Target, a MaoC family dehydratase N-terminal domain-containing protein from Burkholderiales: MIDRKHIGYAPPATVWTLEKGRIAFFAKVIGLTDPIHTDEAAAKAAGYRGVVAPPTFIFGAESDAGVSMKMIQDFGIDLGKVLHGEQRFEFHAPACAGDTLRIETRVTDIYEKKGGLLEFVVREAKVTNQLGEHVADMRGVIVVRHG
Starting binder, a nanobody: EVQLQASGGGLVQAGGSLRLSCAASGRTFSKYGMAWFRQAPGKEREFVTAISSSGEIVSYTDSVKGRFTISRDNAKNTVYLEMNSLKPEDTAVYYCATGENEEVPFRRRPSEYDYWGQGTQVTVSS

Predicted complex (target, then binder):
């Protein structure tokens, strides 16, 4: 049983400067064809500060980290029982090459269903940039299945 | 040929709710993002909200955040717009749109969309 005292757990914020070469490579790997993701001149002509990061680039990098693994260890969760639940992302402003993003993640709820066979850890993240703009929000649910 | 049909509009009092639907045909719906735009009389068509092909990524214009929710049902080839706490300023013809790009949440200009429904009228009385 995950201790509900972990509600409010917040690792140190992740600070990440977006690099155009990595954005362009990622966009090509996932099959995006719009030049705003790969060509700086095209992105600037379209009114962006630089090559535009696809949404999945931003949230993929957030989900990489030892931050998620450290949370699992700190909460005493058996990694072999972890399933991914619902994910929802909201965007408020574009993220472009050269932007420095600050990603603040916090556990906002821990609850159970099915008599404790399913436990849920809700994480919420807020993404801001070097201009103080609110770029995005993420809500993700980690499901722990017992039995 | 891609066809989009928006429905669910009507007259509602301020504070009320409506649910719009956009049914799509003519291509693989689950591969493409969808958007809602609206146009009030005498004004340009403006972005309201968009949803990615998977439904996991959304974007909203500021004036509708917290009141409108976009969703999609890929099995029914349909996008929904749940509109709550409606205001007279929300009065417009609402259009659904899609384009050739698979991810649209950042695509906020009408010129970035290739296919449009005919629209459904939403009228919010005070």
């Amino acid at each position: 049983m995950i201790d509900r005292k972990h509600i409010g757990y917040a690792p140190p914020a992740t600070v990440w400067t977006l690099e155009k070469g990595r954005i362009a490579f990622f966009a090509k790997v996932i099959g995006l064809t719009d030049p705003i993701h790969t060509d700086e001149a095209a992105a600037k002509a379209a009114g962006y500060r630089g090559v535009v990061a696809p949404p999945t680039f931003i949230f993929g990098a957030e989900s990489d980290a030892g931050v998620s693994m450290k949370m699992i260890q700190d909460f005493g969760i058996d990694l072999g029982k972890v399933l991914h639940g619902e994910q929802r992302f909201e965007f408020h402003a574009p993220a472009c090459a050269g932007d420095t993003l600050r990603i603040e993640t916090r556990v906002t709820d821990i609850y159970e269903k099915k008599g404790g066979l399913l436990e849920f850890v809700v994480r919420e993240a807020k993404v801001t940039n070097q201009l103080g703009e609110h770029v995005a929000d993420m809500r993700g649910v980690i499901v722990v299945r017992h039995g | 040929e891609v066809q989009l049909q928006a429905s669910g509009g009507g007259l509602v009092q301020a504070g009320g709710s409506l649910r719009l639907s956009c049914a799509a045909s003519g291509r693989t719906f689950s591969k493409y993002g969808m958007a809602w735009f609206r146009q009030a009389p005498g004004k340009e068509r403006e972005f309201v909200t968009a949803i990615s092909s998977s439904g996991e990524i959304v974007s909203y214009t500021d004036s509708v955040k917290g009141r409108f929710t976009i969703s999609r049902d890929n099995a029914k080839n349909t996008v929904y717009l749940e509109m709550n706490s409606l205001k007279p300023e929300d009065t417009a013809v609402y259009y659904c749109a899609t384009g050739e790009n698979e991810e649209v949440p950042f695509r906020r200009r009408p010129s970035e969309y290739d296919y449009w429904g005919q629209g459904t009228q939403v009228t919010v009385s005070s």

Residues are numbered sequentially along each chain as shown. Nothing here was tested in the laboratory: the structures are computed, and each effect was judged from how well a structure prediction model rated the interface.

The site on the target combines an exposed strand, Q87 to F91, with nearby helix and loop residues, including L32, D34, P35, H37, A46, Y48, V52 and P55. In the starting model, the binder's CDR2 ran along the strand. Binder residues E56 and V58 made backbone-to-backbone hydrogen bonds there, while I57 lay against the target's P55, F89 and F91. From CDR3, F106 met the target's V52, P55 and F91, R107 formed a salt bridge with D34, and R109 hydrogen-bonded to the backbone of A46. Framework residues Y60 and K65 touched the target's E90 and H92.

Each variant below was built on the working design, meaning the best design so far.

## I57V with N101F

This variant carried one mutation in CDR2, I57V, and one in CDR3, N101F. The pair was predicted to be advantageous, and it became the working design. V57 kept the contacts of I57 with the target's P55, F89 and F91. N101 had only grazed T33 and D34, whereas F101 rested against D34. Nearby, E103 gained contact with P55, and the backbone of F106 hydrogen-bonded to Y48. The larger ring at 101 may have helped, but the two mutations were not separated.

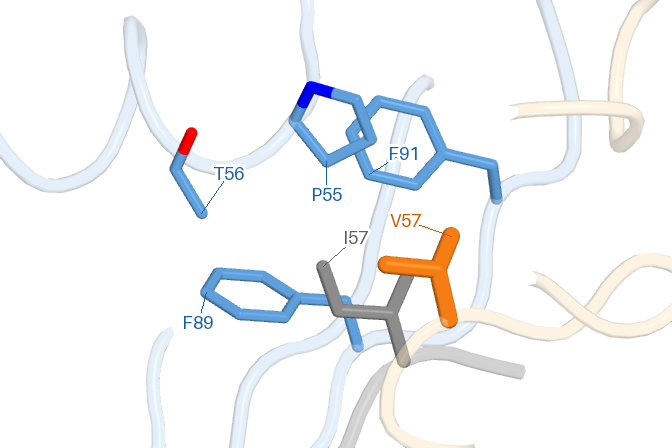
The I57V mutation beside the target's P55, F89 and F91, with the old side chain in gray, the new one in orange and the target's residues in blue. Dashes in these pictures mark polar contacts in a single prediction; some don't hold up in repeat predictions, and the text doesn't count them.

## E103A with F106Y and R109L

Three CDR3 mutations came together here: E103A, F106Y and R109L. Predicted binding was far weaker, so the working design stayed as it was. A103 lost the contact with the target's P55. L109 lost both its contact with A46 and the hydrogen bond to that residue's backbone, which a nonpolar leucine side chain cannot make. Y106 kept most of its neighbors and even gained a hydrogen bond to the backbone of A53. The combination does not show which change cost most.

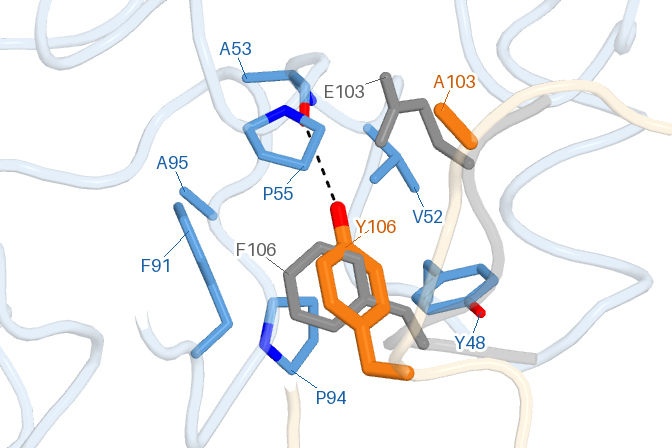
The E103A and F106Y mutations near the target's Y48, V52, A53, P55, F91 and P94.

## V57I with F106Y and R109K

This variant restored isoleucine with V57I and added F106Y and R109K. It was predicted to be damaging, and the working design was kept. I57 touched the same target residues as V57, and Y106 again gained a hydrogen bond to the backbone of A53. K109, however, only grazed A46 and lost the hydrogen bond to its backbone. Lysine keeps arginine's positive charge but not its broader hydrogen-bonding group, which may be part of the reason.

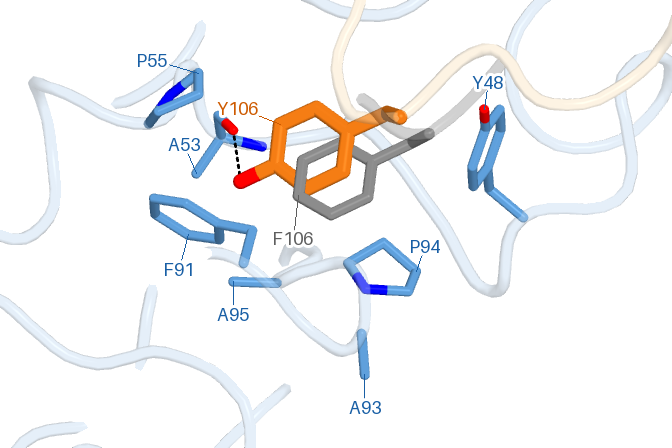
The F106Y mutation near the target's Y48, A53, P55, F91 and P94.

## S59R with F106H

S59R placed a long, charged side chain in CDR2, while F106H changed the CDR3 aromatic. Together they were predicted to be severely damaging, and the working design did not change. Before, S59 had hydrogen-bonded to the backbone of the target's F91, and F106 had sat among Y48, V52, F91, A93 and P94. The new side chains could not be placed reliably, so their contacts cannot be compared. Histidine is more polar than phenylalanine, which may suit these largely nonpolar surroundings less well.

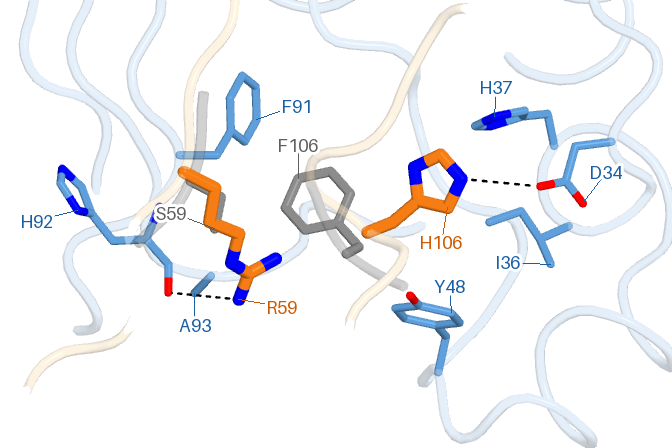
The S59R and F106H mutations near the target's H37, Y48, F91 and H92.

## E56F with F101N and R109K

This variant joined E56F in CDR2 to F101N and R109K in CDR3. Predicted binding was much weaker, leaving the working design in place. E56 had paired with the target's F89 through backbone atoms, F101 had rested on D34, and R109 had held the backbone of A46. None of the replacements had a dependable modelled position. Losing the aromatic ring at 101 may have contributed, but the three effects cannot be told apart.

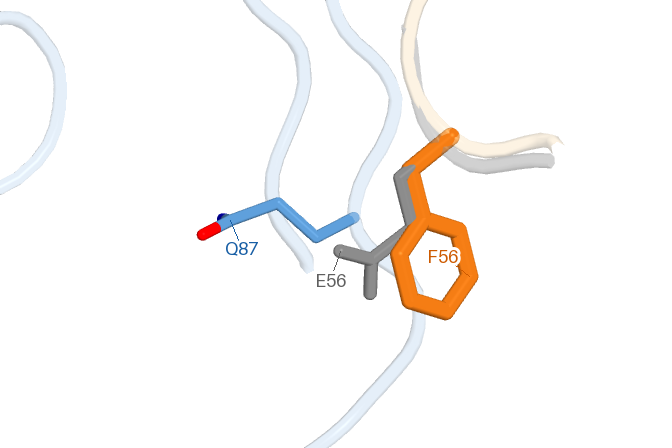
The E56F mutation near the target's Q87.

## E102Y with E103S

Two neighboring CDR3 glutamates were replaced, through E102Y and E103S. The change was predicted to be strongly damaging, and the working design was retained. E102 had touched the target's L32 and hydrogen-bonded to T33, while E103 had lain against P55. The model gave no trustworthy placement for Y102 or S103. Serine's short side chain may reach P55 less well, though the fault could equally lie at 102.

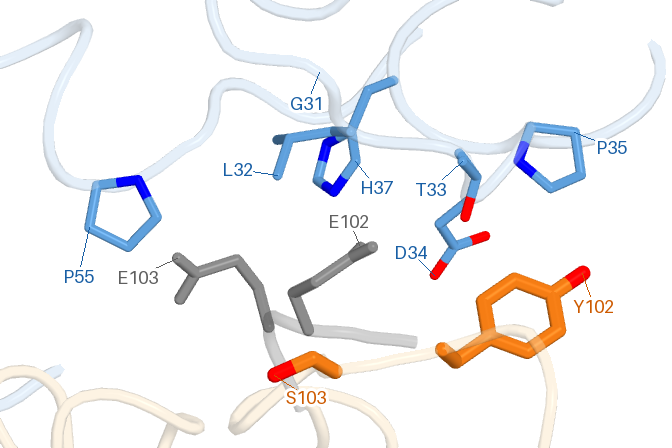
The E102Y and E103S mutations, laid onto the earlier design's pose, near the target's L32, T33, D34 and P55.

## E56T with P105V

E56T exchanged a charged CDR2 residue for a smaller, neutral one, and P105V altered CDR3. The pair was predicted to be tolerated, with almost no net change, and the working design was not replaced. T56 kept the backbone-to-backbone hydrogen bond with the target's F89. V105 only skimmed P55, where P105 had made no steady contact. Some hydrogen bonds elsewhere disappeared, including those from S59 to F91 and from E102 to T33. The preserved pairing at F89 does not depend on side-chain charge, which may explain why E56 could be replaced.

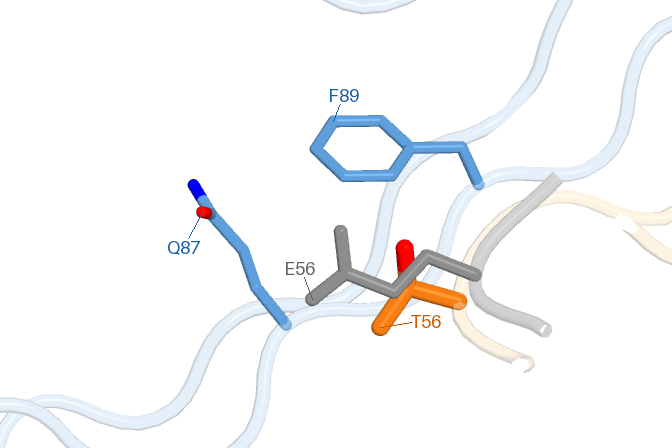
The E56T mutation near the target's Q87 and F89.

## E56T with E103Y and D114A

Here E56T returned alongside E103Y and D114A, both in CDR3. Predicted binding was stronger, and this variant became the working design. T56 again preserved the backbone pairing with the target's F89. Y103 kept the contact with P55 and added one with L32, while F101 gained contact with P35. Tyrosine's large aromatic ring probably suits those nonpolar neighbors better than a charged glutamate. Residue 114 had no steady target contact before or after, so its contribution is unclear.

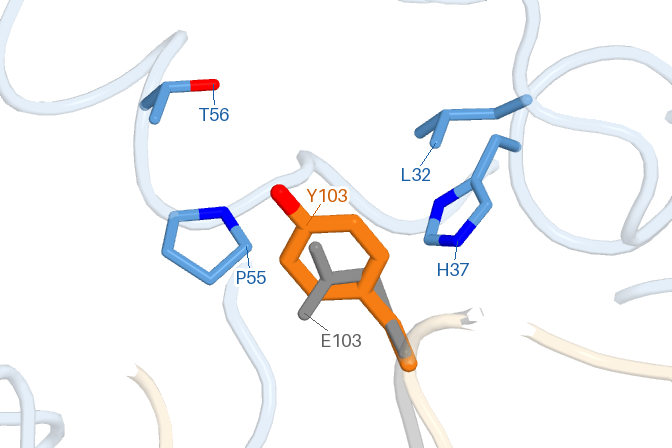
The E103Y mutation near the target's L32, H37 and P55.

## F101Y with R107V

F101Y added a hydroxyl group to one CDR3 ring, and R107V removed a positive charge nearby. The result was predicted to be highly damaging, and the working design stood. F101 had rested against the target's D34 and P35, while R107 had formed a salt bridge with D34 and touched I36. Neither new side chain could be positioned with confidence. Valine cannot form that salt bridge, a likely part of the loss, although F101Y was changed too.

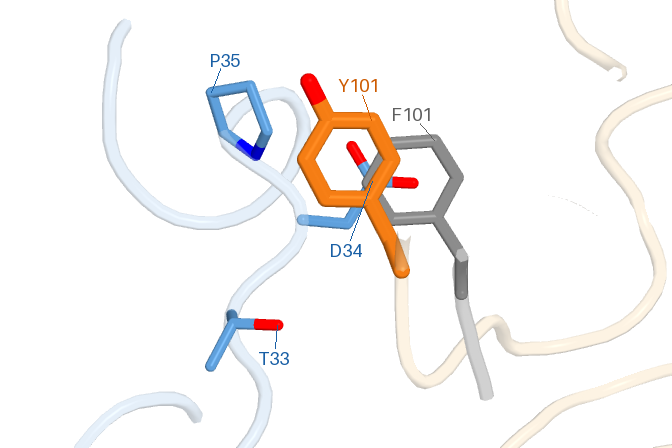
The F101Y mutation near the target's T33, D34 and P35.

## T56L with R107E

T56L put a nonpolar side chain in CDR2, and R107E reversed a charge in CDR3. Predicted binding was drastically weaker, so the working design remained. T56 had paired with the target's F89 through its backbone, and R107 had bridged to D34. The mutated residues had uncertain modelled positions. Glutamate at 107 would bring a negative charge towards the negative D34, probably causing repulsion, but the share owed to T56L is unknown.

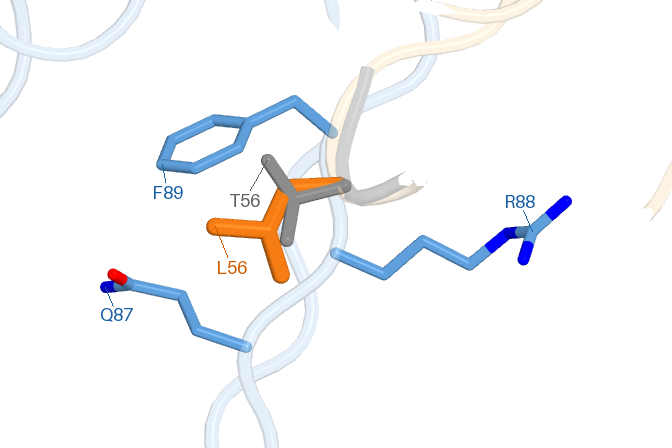
The T56L mutation, laid onto the earlier design's pose, near the target's Q87, R88 and F89.

## Y103M with F106L

Both mutations, Y103M and F106L, replaced an aromatic CDR3 residue with a flexible nonpolar one. They were predicted to be very damaging together, and the working design was unchanged. Y103 had touched the target's L32 and P55. F106 had met H37, Y48, V52, P55, F91 and P94, with its backbone hydrogen-bonded to Y48. The model left the replacements poorly defined. Both kept nonpolar character but lost a ring, suggesting that aromaticity matters at one or both positions.

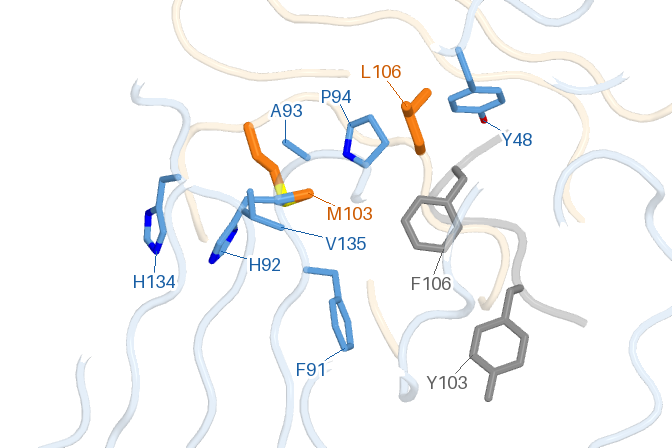
The Y103M and F106L mutations near the target's Y48, F91, H92 and P94.

## F101N with E102Q

F101N restored the starting asparagine, and E102Q removed a negative charge while keeping a similar size. The variant was predicted to be profoundly damaging, and the working design was kept. Here the contacts could be compared. N101 still touched the target's D34 but lost P35, while Q102 still touched L32 but lost the hydrogen bond to T33. Asparagine's smaller, polar side chain may cover P35 less well, although both losses arrived together.

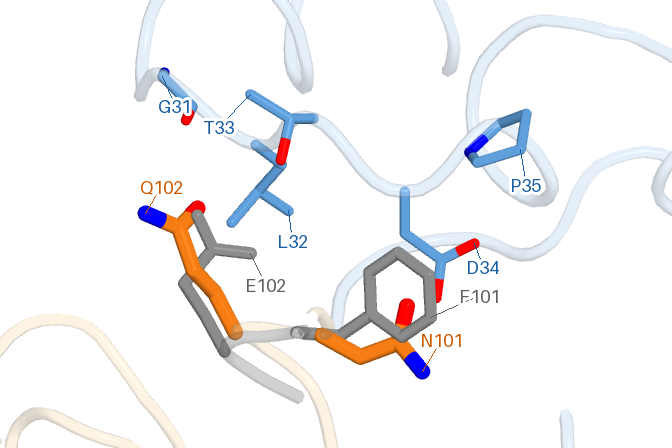
The F101N and E102Q mutations near the target's L32, T33, D34 and P35.

## F106L with R108L

F106L was tried again, now beside R108L. Predicted binding was far weaker once more, and the working design held. F106 had the same broad set of target neighbors as before, whereas R108 had only brushed F91 and H92. Neither leucine had a reliable modelled position. The lost aromatic ring at 106 is again a plausible cause, but R108L prevents a firm assignment.

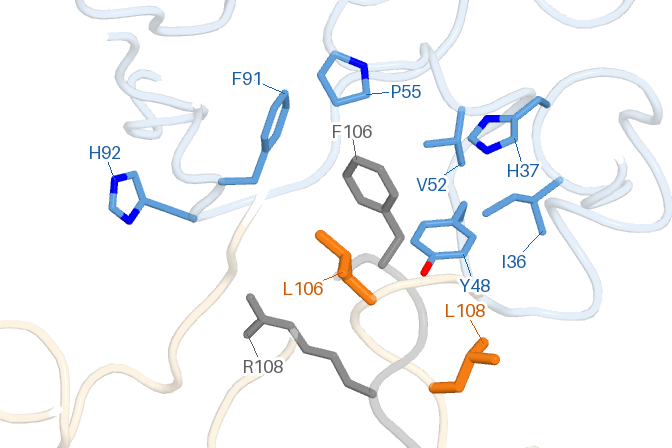
The F106L and R108L mutations, laid onto the earlier design's pose, near the target's H37, Y48, V52, P55, F91 and H92.

## G55Q with V57F

Both CDR2 mutations added bulk: G55Q and V57F. They were predicted to be greatly damaging, and the working design did not move. G55 had made no steady contact with the target, while V57 had lain against P55, F89 and F91. The new side chains could not be located with certainty. Phenylalanine may be too large for the space that valine filled, though G55Q could also have disturbed the loop.

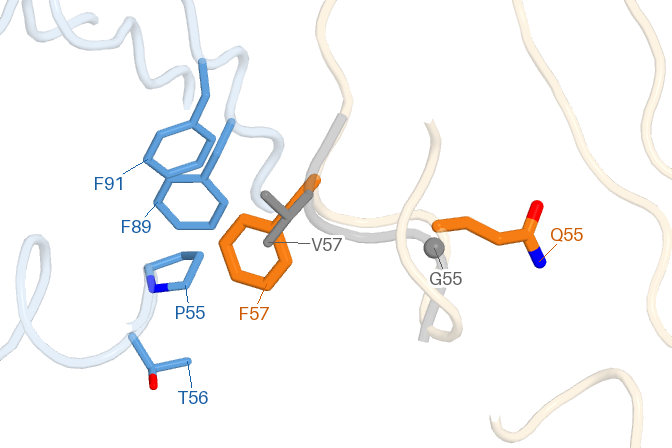
The G55Q and V57F mutations near the target's P55, F89 and F91.

## V57L with R109P

V57L kept a nonpolar side chain in CDR2, while R109P removed arginine from CDR3. The pair was predicted to be heavily damaging, so the working design persisted. V57 had touched the target's P55, F89 and F91, and R109 had hydrogen-bonded to the backbone of A46. Confidence in the new positions was too low to compare contacts. Proline's side chain cannot replace arginine's hydrogen bond, which probably mattered, but V57L may have contributed.

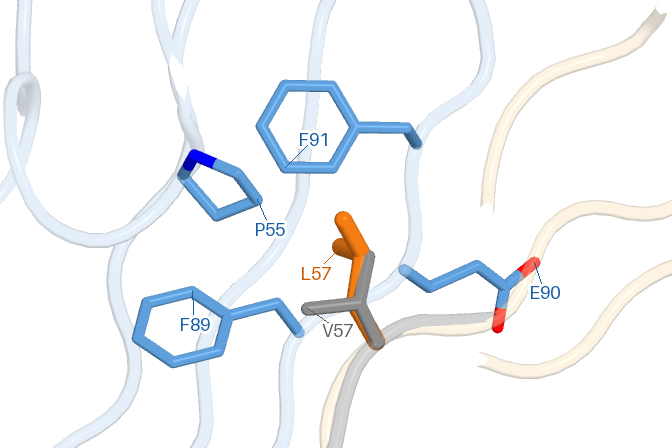
The V57L mutation, laid onto the earlier design's pose, near the target's P55, F89 and F91.

## T56I with V57T

T56I made one CDR2 position more nonpolar, and V57T made its neighbor more polar. Predicted binding was weaker, and the working design was retained. I56 kept the backbone pairing with the target's F89 and added side-chain contact with it. T57 touched the same P55, F89 and F91 as V57. Contacts alone therefore do not explain the decline; one possibility is that threonine's polar group is less suited to those nonpolar neighbors.

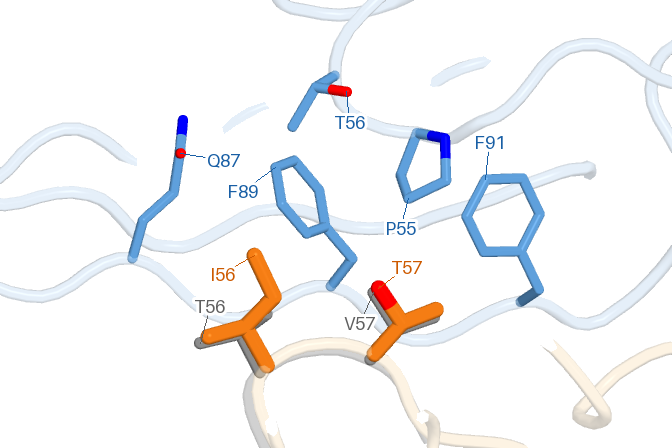
The T56I and V57T mutations near the target's P55, Q87, F89 and F91.

## V58L with E100K

V58L altered a strand-pairing residue in CDR2, and E100K reversed a charge in CDR3. This variant was predicted to be extremely damaging, and the working design stayed. V58 had made backbone-to-backbone hydrogen bonds with the target's F89 and F91 and had touched E90. E100 had only grazed T33. Because neither replacement was modelled with confidence, the contacts do not reveal which mutation was responsible, or why.

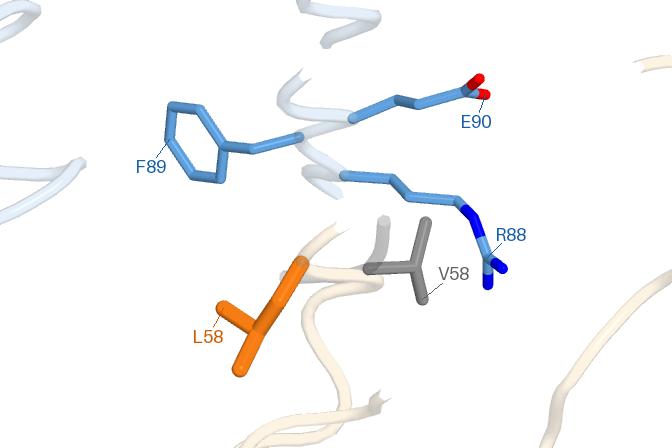
The V58L mutation, laid onto the earlier design's pose, near the target's R88, F89 and E90.

## V58I with V104P

V58I extended the CDR2 side chain slightly, and V104P placed a proline in CDR3. Together they were predicted to be advantageous, and the variant became the working design. I58 preserved the backbone bonds to the target's F89 and F91 and the contact with E90. Residue 104 made no steady contact before or after. Elsewhere, T56 gained contact with Q87, and E102 gained a hydrogen bond to the backbone of D34, although its negative charge also sat close to that of D34. F101 lost P35. These mixed shifts do not settle the cause, though proline's rigidity may have helped steady the loop.

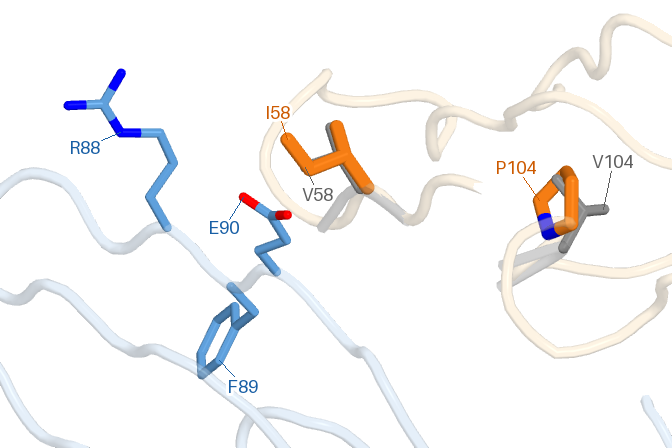
The V58I and V104P mutations, with the target's R88, F89 and E90 drawn.

## The best design

Best design overall: EVQLQASGGGLVQAGGSLRLSCAASGRTFSKYGMAWFRQAPGKEREFVTAISSSGTVISYTDSVKGRFTISRDNAKNTVYLEMNSLKPEDTAVYYCATGEFEYPPFRRRPSEYAYWGQGTQVTVSS

It differs from the start by E56T, I57V, V58I, N101F, E103Y, V104P and D114A, and its predicted binding was far stronger.

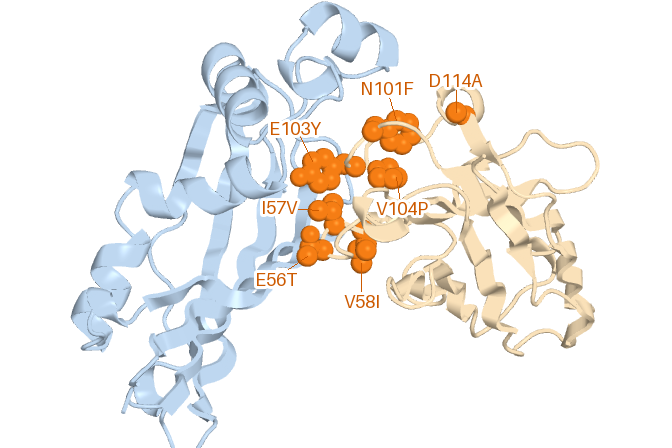
The whole final complex, with the target in pale blue, the binder in pale orange and the side chains that differ from the start as orange spheres.

## What this target wants from a binder

The predictions favor a CDR2 that pairs with the target's exposed strand. At 56, threonine served well in the best design, and the pairing with F89 runs through the backbone; variants with phenylalanine, leucine or isoleucine there fared worse, always alongside other mutations. At 57, which faces P55, F89 and F91, compact, nonpolar valine was favored over isoleucine, leucine, phenylalanine and threonine, though never in isolation. At 58, isoleucine appeared in the best design, while leucine came with a large loss shared with E100K.

In CDR3, the predictions favor phenylalanine at 106, among H37, V52, P55 and F91. Tyrosine, histidine and leucine all accompanied losses, so both a ring and low polarity seem useful. Phenylalanine at 101 and tyrosine at 103 also look favorable, the latter against L32 and P55. Glutamate at 102 is worth keeping for its hydrogen bonds around T33 and D34, despite the nearby like charge.

Arginine appears valuable at two positions: 107, for its salt bridge with D34, and 109, for its hydrogen bond to the backbone of the helix at A45 and A46. Losing or reversing the charge at 107, or replacing 109 even with lysine, is best avoided. Because every variant combined mutations, these are preferences to test one at a time, not settled rules.